Nanobody swaps against a HicB family antitoxin

The target is a type II toxin-antitoxin system HicB family antitoxin from Actinomycetes: MATVRRDSRTTAFVDQERLRYFLAAVTPAKAEIVAEGGGWSVFIPGLPVAADGATVDEALDETVAALREYAEDWQDHLLDAPNHAANWGLVQLICLSDDAQLRDWLVGAGR

The starting nanobody, numbered sequentially along its chain: EVQLVESGGGLVQAGGSLRLSCVASGIDVSSSTIAWYRQPPGNERDWVATIIRSRTNYADSVKGRFTVSRDNAKNTLYLQMNSLEPEDTATYYCWDYKPRIWGQGTLVTVSS

Predicted structure:
Amino acid sequence: MATVRRDSRTTAFVDQERLRYFLAAVTPAKAEIVAEGGGWSVFIPGLPVAADGATVDEALDETVAALREYAEDWQDHLLDAPNHAANWGLVQLICLSDDAQLRDWLVGAGR
Amino acid sequence: EVQLVESGGGLVQAGGSLRLSCVASGIDVSSSTIAWYRQPPGNERDWVATIIRSRTNYADSVKGRFTVSRDNAKNTLYLQMNSLEPEDTATYYCWDYKPRIWGQGTLVTVSS
Repeated sequence: MATVRRDSRTTAFVDQERLRYFLAAVTPAKAEIVAEGGGWSVFIPGLPVAADGATVDEALDETVAALREYAEDWQDHLLDAPNHAANWGLVQLICLSDDAQLRDWLVGAGR
Repeated sequence: EVQLVESGGGLVQAGGSLRLSCVASGIDVSSSTIAWYRQPPGNERDWVATIIRSRTNYADSVKGRFTVSRDNAKNTLYLQMNSLEPEDTATYYCWDYKPRIWGQGTLVTVSS
């Protein structure tokens, strides 16, 4: 469990799986998964994350790759932490999740 | 071999409208996932909108004001920008998801 002290800088240690579970619970993907044009499209409204594939599994796998690219780009440009809280949570969820967990998250399985 | 060329930028007053074009060669716009990004002066590039098949997706800051469309006969993607604000001043780029190619950009300046 993370602990924050307001009168000084503190280091907190957190169980990674508990943090991931919490982040997944409060950050629903809201992905749209659509069959069209003989294939599948996946995108997350409001985020630069989209992919397609001939099957839903291929489209989801490509979407996981796009999520990892998004998280990497975000971390490379993180300079001012106070105004990044909402983005921070999503980025941490991506980094703490394996591919199967992200696929489950995309389809709303709630792990 | 793949090339994206943006055009249509210029100086426009706040509240005005402008339509940007992204002409593609080496790919078929009708089957491609293409995005618009913008880079304000002195800042990092920022996502604007994506079109994937028949779906469009917009950043919150432009939703309701900007519209992406295609003209498959001309192999061209458009960005219609309405109700422009000074904060929309940037160089606008189109970007192809695969093979991850950027255009050279077109400058949009919105004066107050």

All structures and outcomes here are model predictions, not experimental results.

Q: Is I52Y with Y97I predicted to gain affinity over the starting design?

A: No, predicted affinity falls sharply. The binder's Ile52, in CDR2, packs against Ser41, Phe43 and Ala51 on the target's strands, while Tyr97 in CDR3 only grazes the target. The variant has no reliable pose. Tyrosine may be too bulky at 52, but either swap could be responsible.

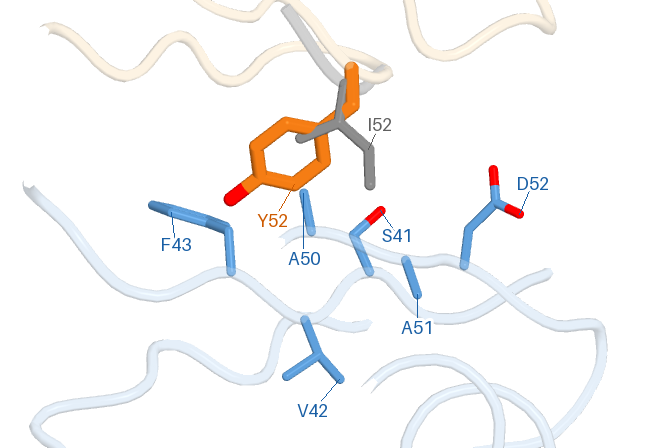
I52Y laid onto the earlier pose near target Ser41, Phe43 and Ala51, with the old side chain gray, the new one orange and target residues blue. Here and below, any dashes link polar atoms that lie close in one sampled model; the description keeps to bonds found in a majority of the models.

Q: After R53N and R100V, how well is the binder expected to bind?

A: Probably far less well than before. Arg53 in CDR2 lies against the target's Glu36 and hydrogen-bonds to its Ser41, and Arg100 in CDR3 forms a salt bridge with Glu69 on a target helix. The model cannot place the variant with confidence. Removing two positive charges plausibly hurts on this acidic surface.

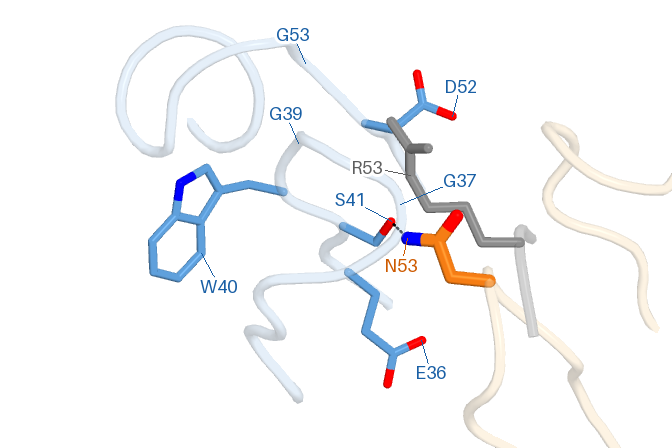
R53N near target Glu36, Ser41 and Asp52.

Q: Is the R53Y, S54Y variant predicted to bind more tightly or more loosely than the starting design?

A: More loosely. Tyr53 rests against the target's Glu36, Gly37 and Ser41 but lacks arginine's hydrogen bond. In CDR2, Ser54 hydrogen-bonds to Glu36 through both side chain and backbone, whereas Tyr54 hardly reaches it. Aromatic packing seems a poor substitute for these polar contacts.

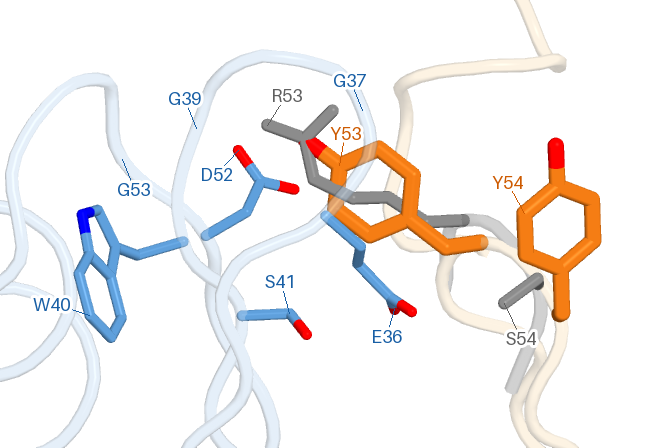
R53Y and S54Y near target Glu36, Gly37 and Ser41.

Q: Does the model make I52V with R100K a gain in affinity?

A: No, it predicts a loss. Val52, one carbon shorter, keeps the target's Ser41 and Phe43 but loses Ala51. Lys100 preserves the salt bridge to Glu69, and the binder's Tyr97 gains a hydrogen bond to the target's Pro48 backbone. Thinner packing at 52 is a plausible cause, though the swaps are not separated.

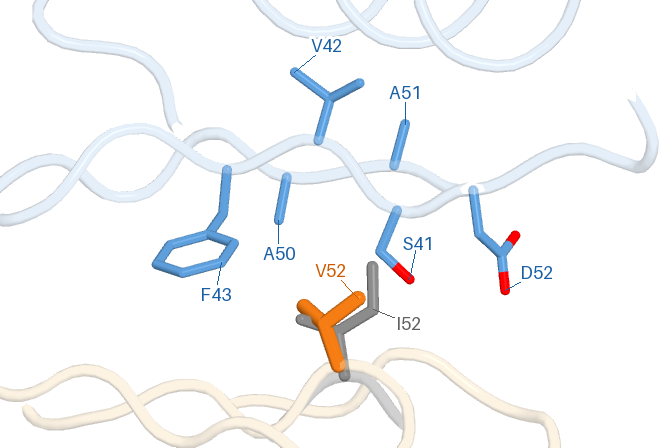
I52V near target Ser41, Phe43 and Ala51.

Q: With R53K and N57L in place, how does predicted binding compare?

A: It is probably weaker than before. Lys53 stays against the target's Glu36 but loses the Ser41 hydrogen bond. Asn57 in CDR2 hydrogen-bonds to the target backbone at Ile44, Gly46 and Leu47, where a strand runs into a loop. Leucine has no polar group for this and only packs on Phe43. The binder's Ser54 also loses its backbone bond to Glu36.

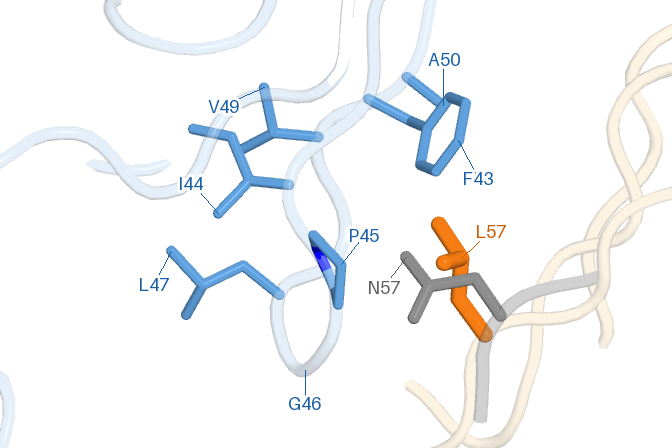
N57L near target Phe43, Ile44, Gly46 and Leu47.

Q: Does the N57I, Y97Q variant bind more tightly or more loosely in the model?

A: More tightly, so both swaps are carried forward in the best design so far. Ile57 gives up the same backbone bonds as leucine and packs on the target's Phe43, so those bonds appear dispensable. Gln97 replaces a glancing tyrosine contact with a hydrogen bond to the target's Ala50 backbone. The binder's Arg53 now reaches the target's Gly37 backbone and Asp52, although Ser54 loses its backbone bond to Glu36.

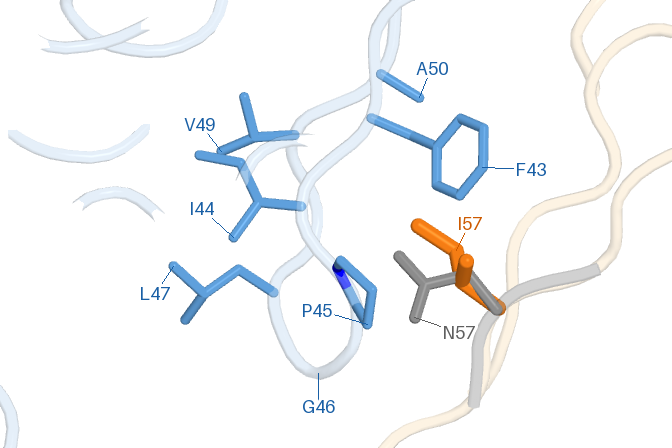
N57I near target Phe43, Pro45 and Gly46.

Q: Do S54D and I57G raise predicted affinity over the best design so far?

A: No, they lower it greatly. Asp54 puts a negative charge beside the target's Glu36, where serine made a hydrogen bond, and the two probably repel. Gly57 has no side chain to cover Phe43. The binder's Arg55 also leaves Phe43, and Gln97 loses its bond to Ala50.

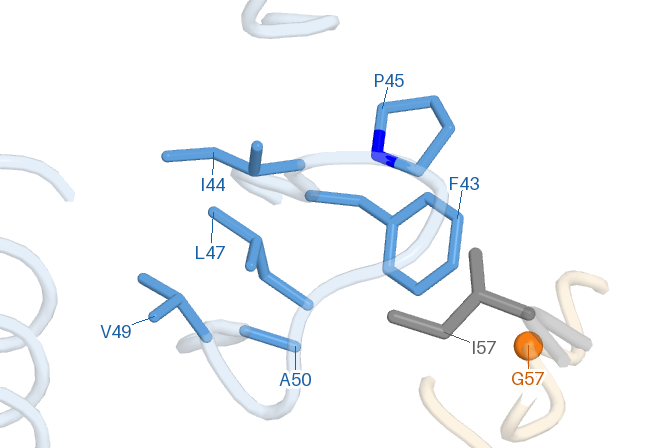
I57G near target Phe43 and Pro45.

Q: After T50W and R55V, both in CDR2, what binding should we expect?

A: Probably weaker binding than before. Thr50 only brushes the target's Ala50, while Trp50 packs on both Pro48 and Ala50. Val55 keeps arginine's contact with Phe43, and the framework's Asp46 gains hydrogen bonds to the target's Asn83 and His84. However, the binder's Ile52 loses Ser41 and Ala51, and Arg53 loses its Ser41 bond. The large ring may unseat CDR2, or the lost charge may matter.

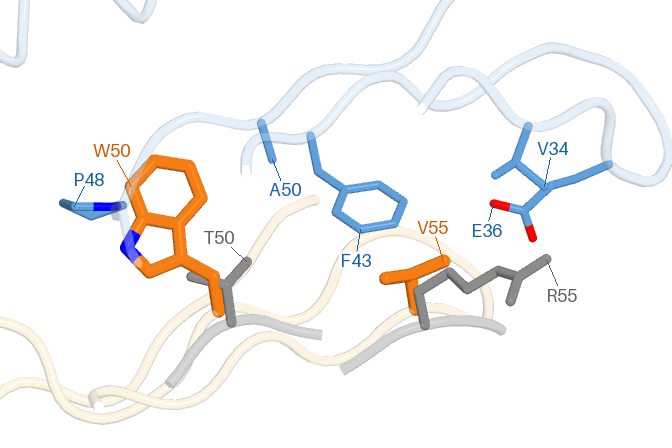
R55V and T50W near target Glu36, Phe43, Pro48 and Ala50.

Q: Is the R53T, R55F variant computed to bind more tightly or more loosely than the best design so far?

A: Much more loosely. In that design Arg53 hydrogen-bonds to the target's Ser41 and to the backbone of Glu36 and Gly37, and it forms a salt bridge with Asp52. Arg55 lies on Phe43. No dependable pose emerges for the variant. Threonine is presumably too short for that network, and the swaps strip two positive charges from CDR2.

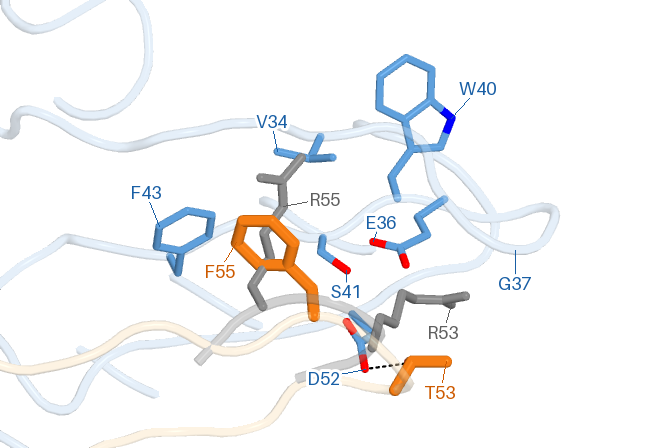
R53T and R55F near target Glu36, Ser41, Phe43 and Asp52.

Q: Is I57N with R100K a predicted gain in affinity?

A: No, predicted affinity is about unchanged, and neither swap is kept. Asn57 trades packing on the target's Phe43 for the original backbone bonds and contact with Pro45. Lys100 holds Glu69 as arginine does. Position 57 seems to accept either arrangement, which hints that Gln97 drives the earlier gain, although the lysine clouds the comparison.

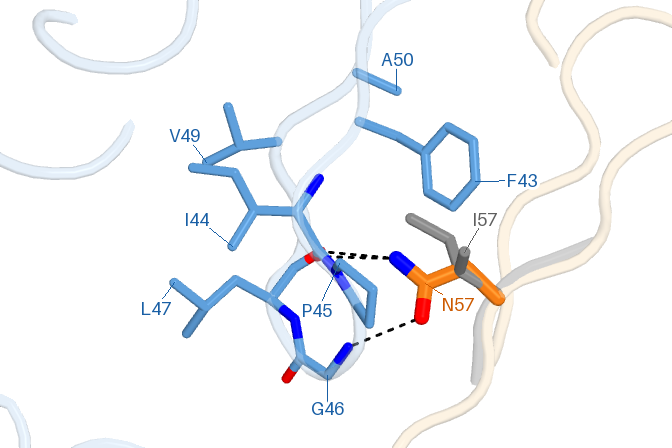
I57N near target Ile44, Pro45, Gly46 and Leu47.

Q: After R53K and I57L, how well is the binder predicted to bind?

A: Probably less well than before. Leu57 packs on the target's Phe43 as isoleucine does. Lys53 keeps the Asp52 salt bridge but loses the hydrogen bonds to Glu36, Gly37 and Ser41, and the binder's Ser54 lets go of Glu36. Charge alone seems insufficient at 53, where arginine's broad guanidinium group can serve several partners at once.

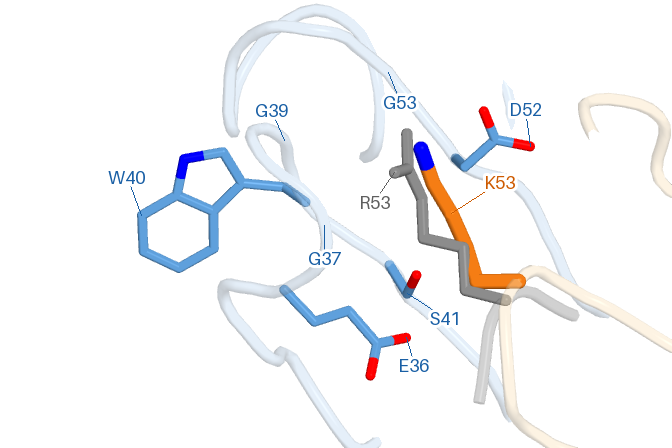
R53K near target Glu36, Gly37, Ser41 and Asp52.

Q: Should the S54K, K98Y variant bind more tightly or more loosely, according to the model?

A: Far more loosely. The swaps remove Ser54, which hydrogen-bonds to the target's Glu36, and Lys98 in CDR3, which forms a salt bridge with Glu62. Lysine might seem a natural partner for Glu36, but it may be too long here, and tyrosine cannot replace the charge at 98. With no trustworthy pose, the cause stays open.

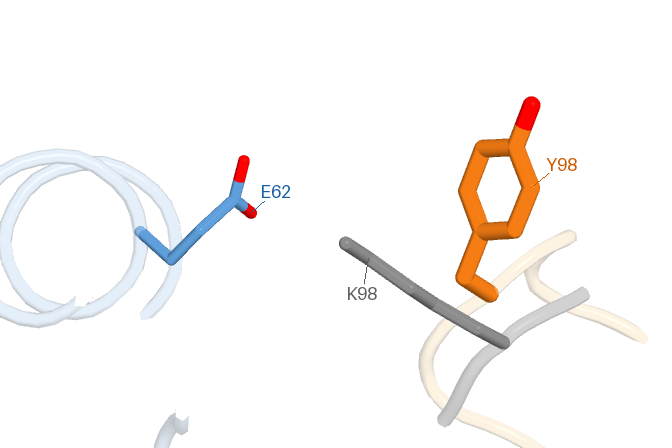
K98Y near target Glu62.

Q: Does R53S with I57S improve computed affinity?

A: No, it reduces it. Ser53 hydrogen-bonds to the target's Glu36 but loses Gly37, Ser41 and Asp52. Ser57 bonds to the Gly46 backbone and gives up Phe43. The binder's Thr33 picks up the target's Ala50 and Asp52, which apparently does not make up for two smaller side chains.

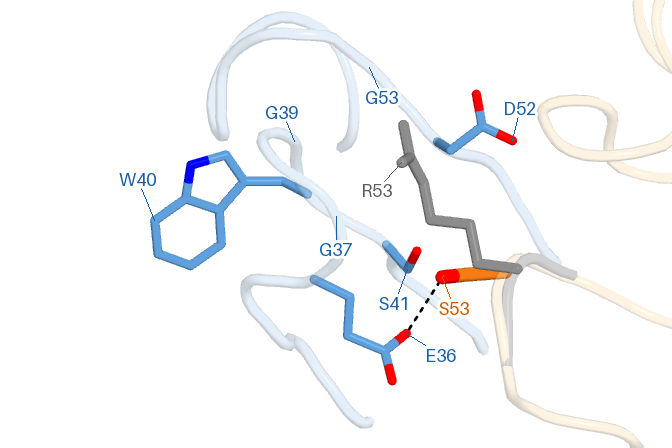
R53S near target Glu36, Ser41 and Asp52.

Q: After R53H and Q97M, how strong is the modelled binding?

A: Probably weaker than before. His53 touches the target's Glu36 and hydrogen-bonds to Asp52, but the salt bridge and the other hydrogen bonds disappear. Met97 lacks glutamine's amide, so it merely skims the target's Ala50 instead of bonding to its backbone. Both polar losses may contribute.

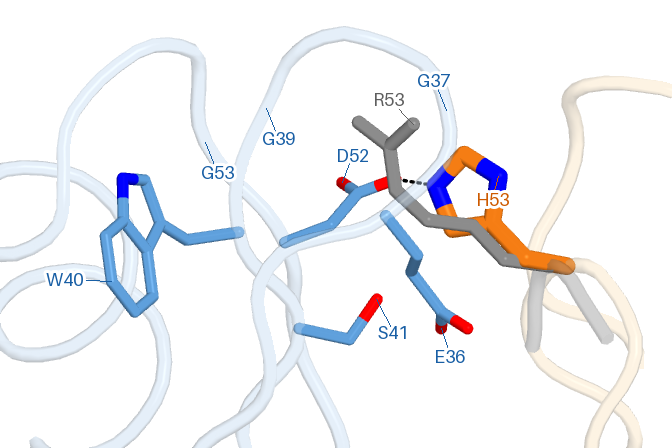
R53H near target Glu36 and Asp52.

Q: Is the P99K, R100K variant predicted to bind more tightly or more loosely than the best design so far?

A: More tightly, and both swaps are carried forward. Neither proline nor lysine at CDR3 position 99 makes a lasting target contact, and Lys100 keeps the Glu69 salt bridge. The new contact comes from the neighboring Lys98, which pairs with the target's Asp52. Removing proline may let the loop adjust, and the extra charge may suit the acidic surface. Earlier steps containing R100K show no gain, which points toward P99K without isolating it.

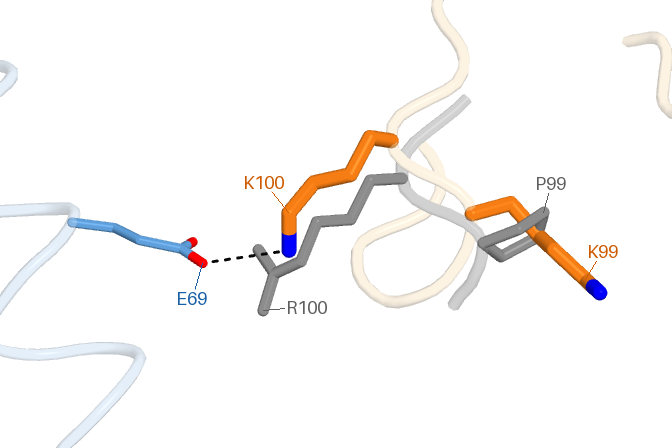
R100K and P99K with target Glu69.

Q: Is R53S with K100V expected to gain affinity over the best design so far?

A: No, predicted affinity drops. The pose shifts, and Ser53 hydrogen-bonds to the target's Asp52 while losing Glu36 and Gly37. Val100 cannot pair with Glu69 and makes no stable contact. The binder's Ser54 loses its bond to Glu36, and Lys98 its bridge to Asp52. The two lost charges probably help hold the nanobody in position.

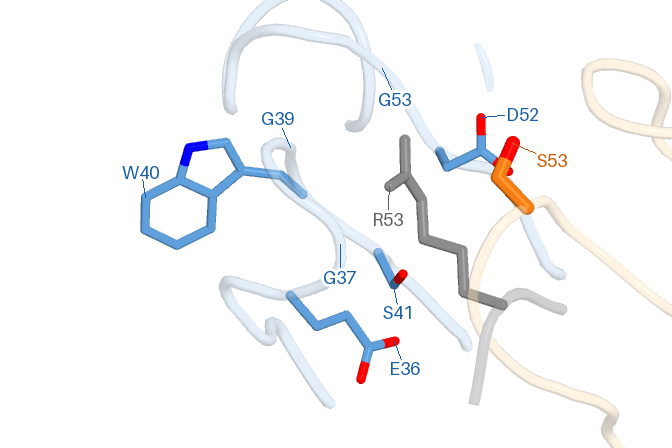
R53S near target Glu36, Gly37 and Asp52.

The best design overall carries N57I, Y97Q, P99K and R100K: EVQLVESGGGLVQAGGSLRLSCVASGIDVSSSTIAWYRQPPGNERDWVATIIRSRTIYADSVKGRFTVSRDNAKNTLYLQMNSLEPEDTATYYCWDQKKKIWGQGTLVTVSS

It is predicted to bind far better than the starting design, with moderate confidence in the modelled interface.

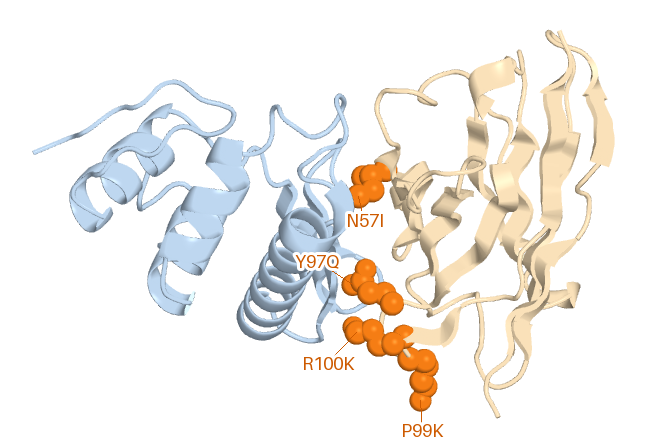
The whole final complex, with the target pale blue, the binder pale orange and the side chains that differ from the start as orange spheres.

The predictions favor a binder that meets this target's acidic residues with positive charge and hydrogen bonds, though every step pairs two swaps, so single-position preferences are inferences. In CDR2 they favor arginine at 53, spanning the target's Glu36, Gly37 and Asp52, since every variant replacing it fares worse. They also favor a small hydrogen-bonding serine at 54 and arginine at 55, both facing Glu36. Isoleucine suits binder position 52, against the target's strands, and 57 takes either isoleucine on Phe43 or asparagine bonded to the nearby backbone.

In CDR3 the predictions favor glutamine at 97 for the target's Ala50 backbone, lysine at 98 for Asp52 or Glu62, lysine over proline at 99, and a positive side chain at 100 for Glu69. The framework's Glu44, Asp46 and Trp47, never swapped, add contacts with the target's His77, His84 and the loop from Gly46 to Pro48. The predictions disfavor an acid beside Glu36, large aromatics at binder positions 50, 52 and 54, shrinking 52 or 57, and removing the positive charges at 53, 55, 98 or 100.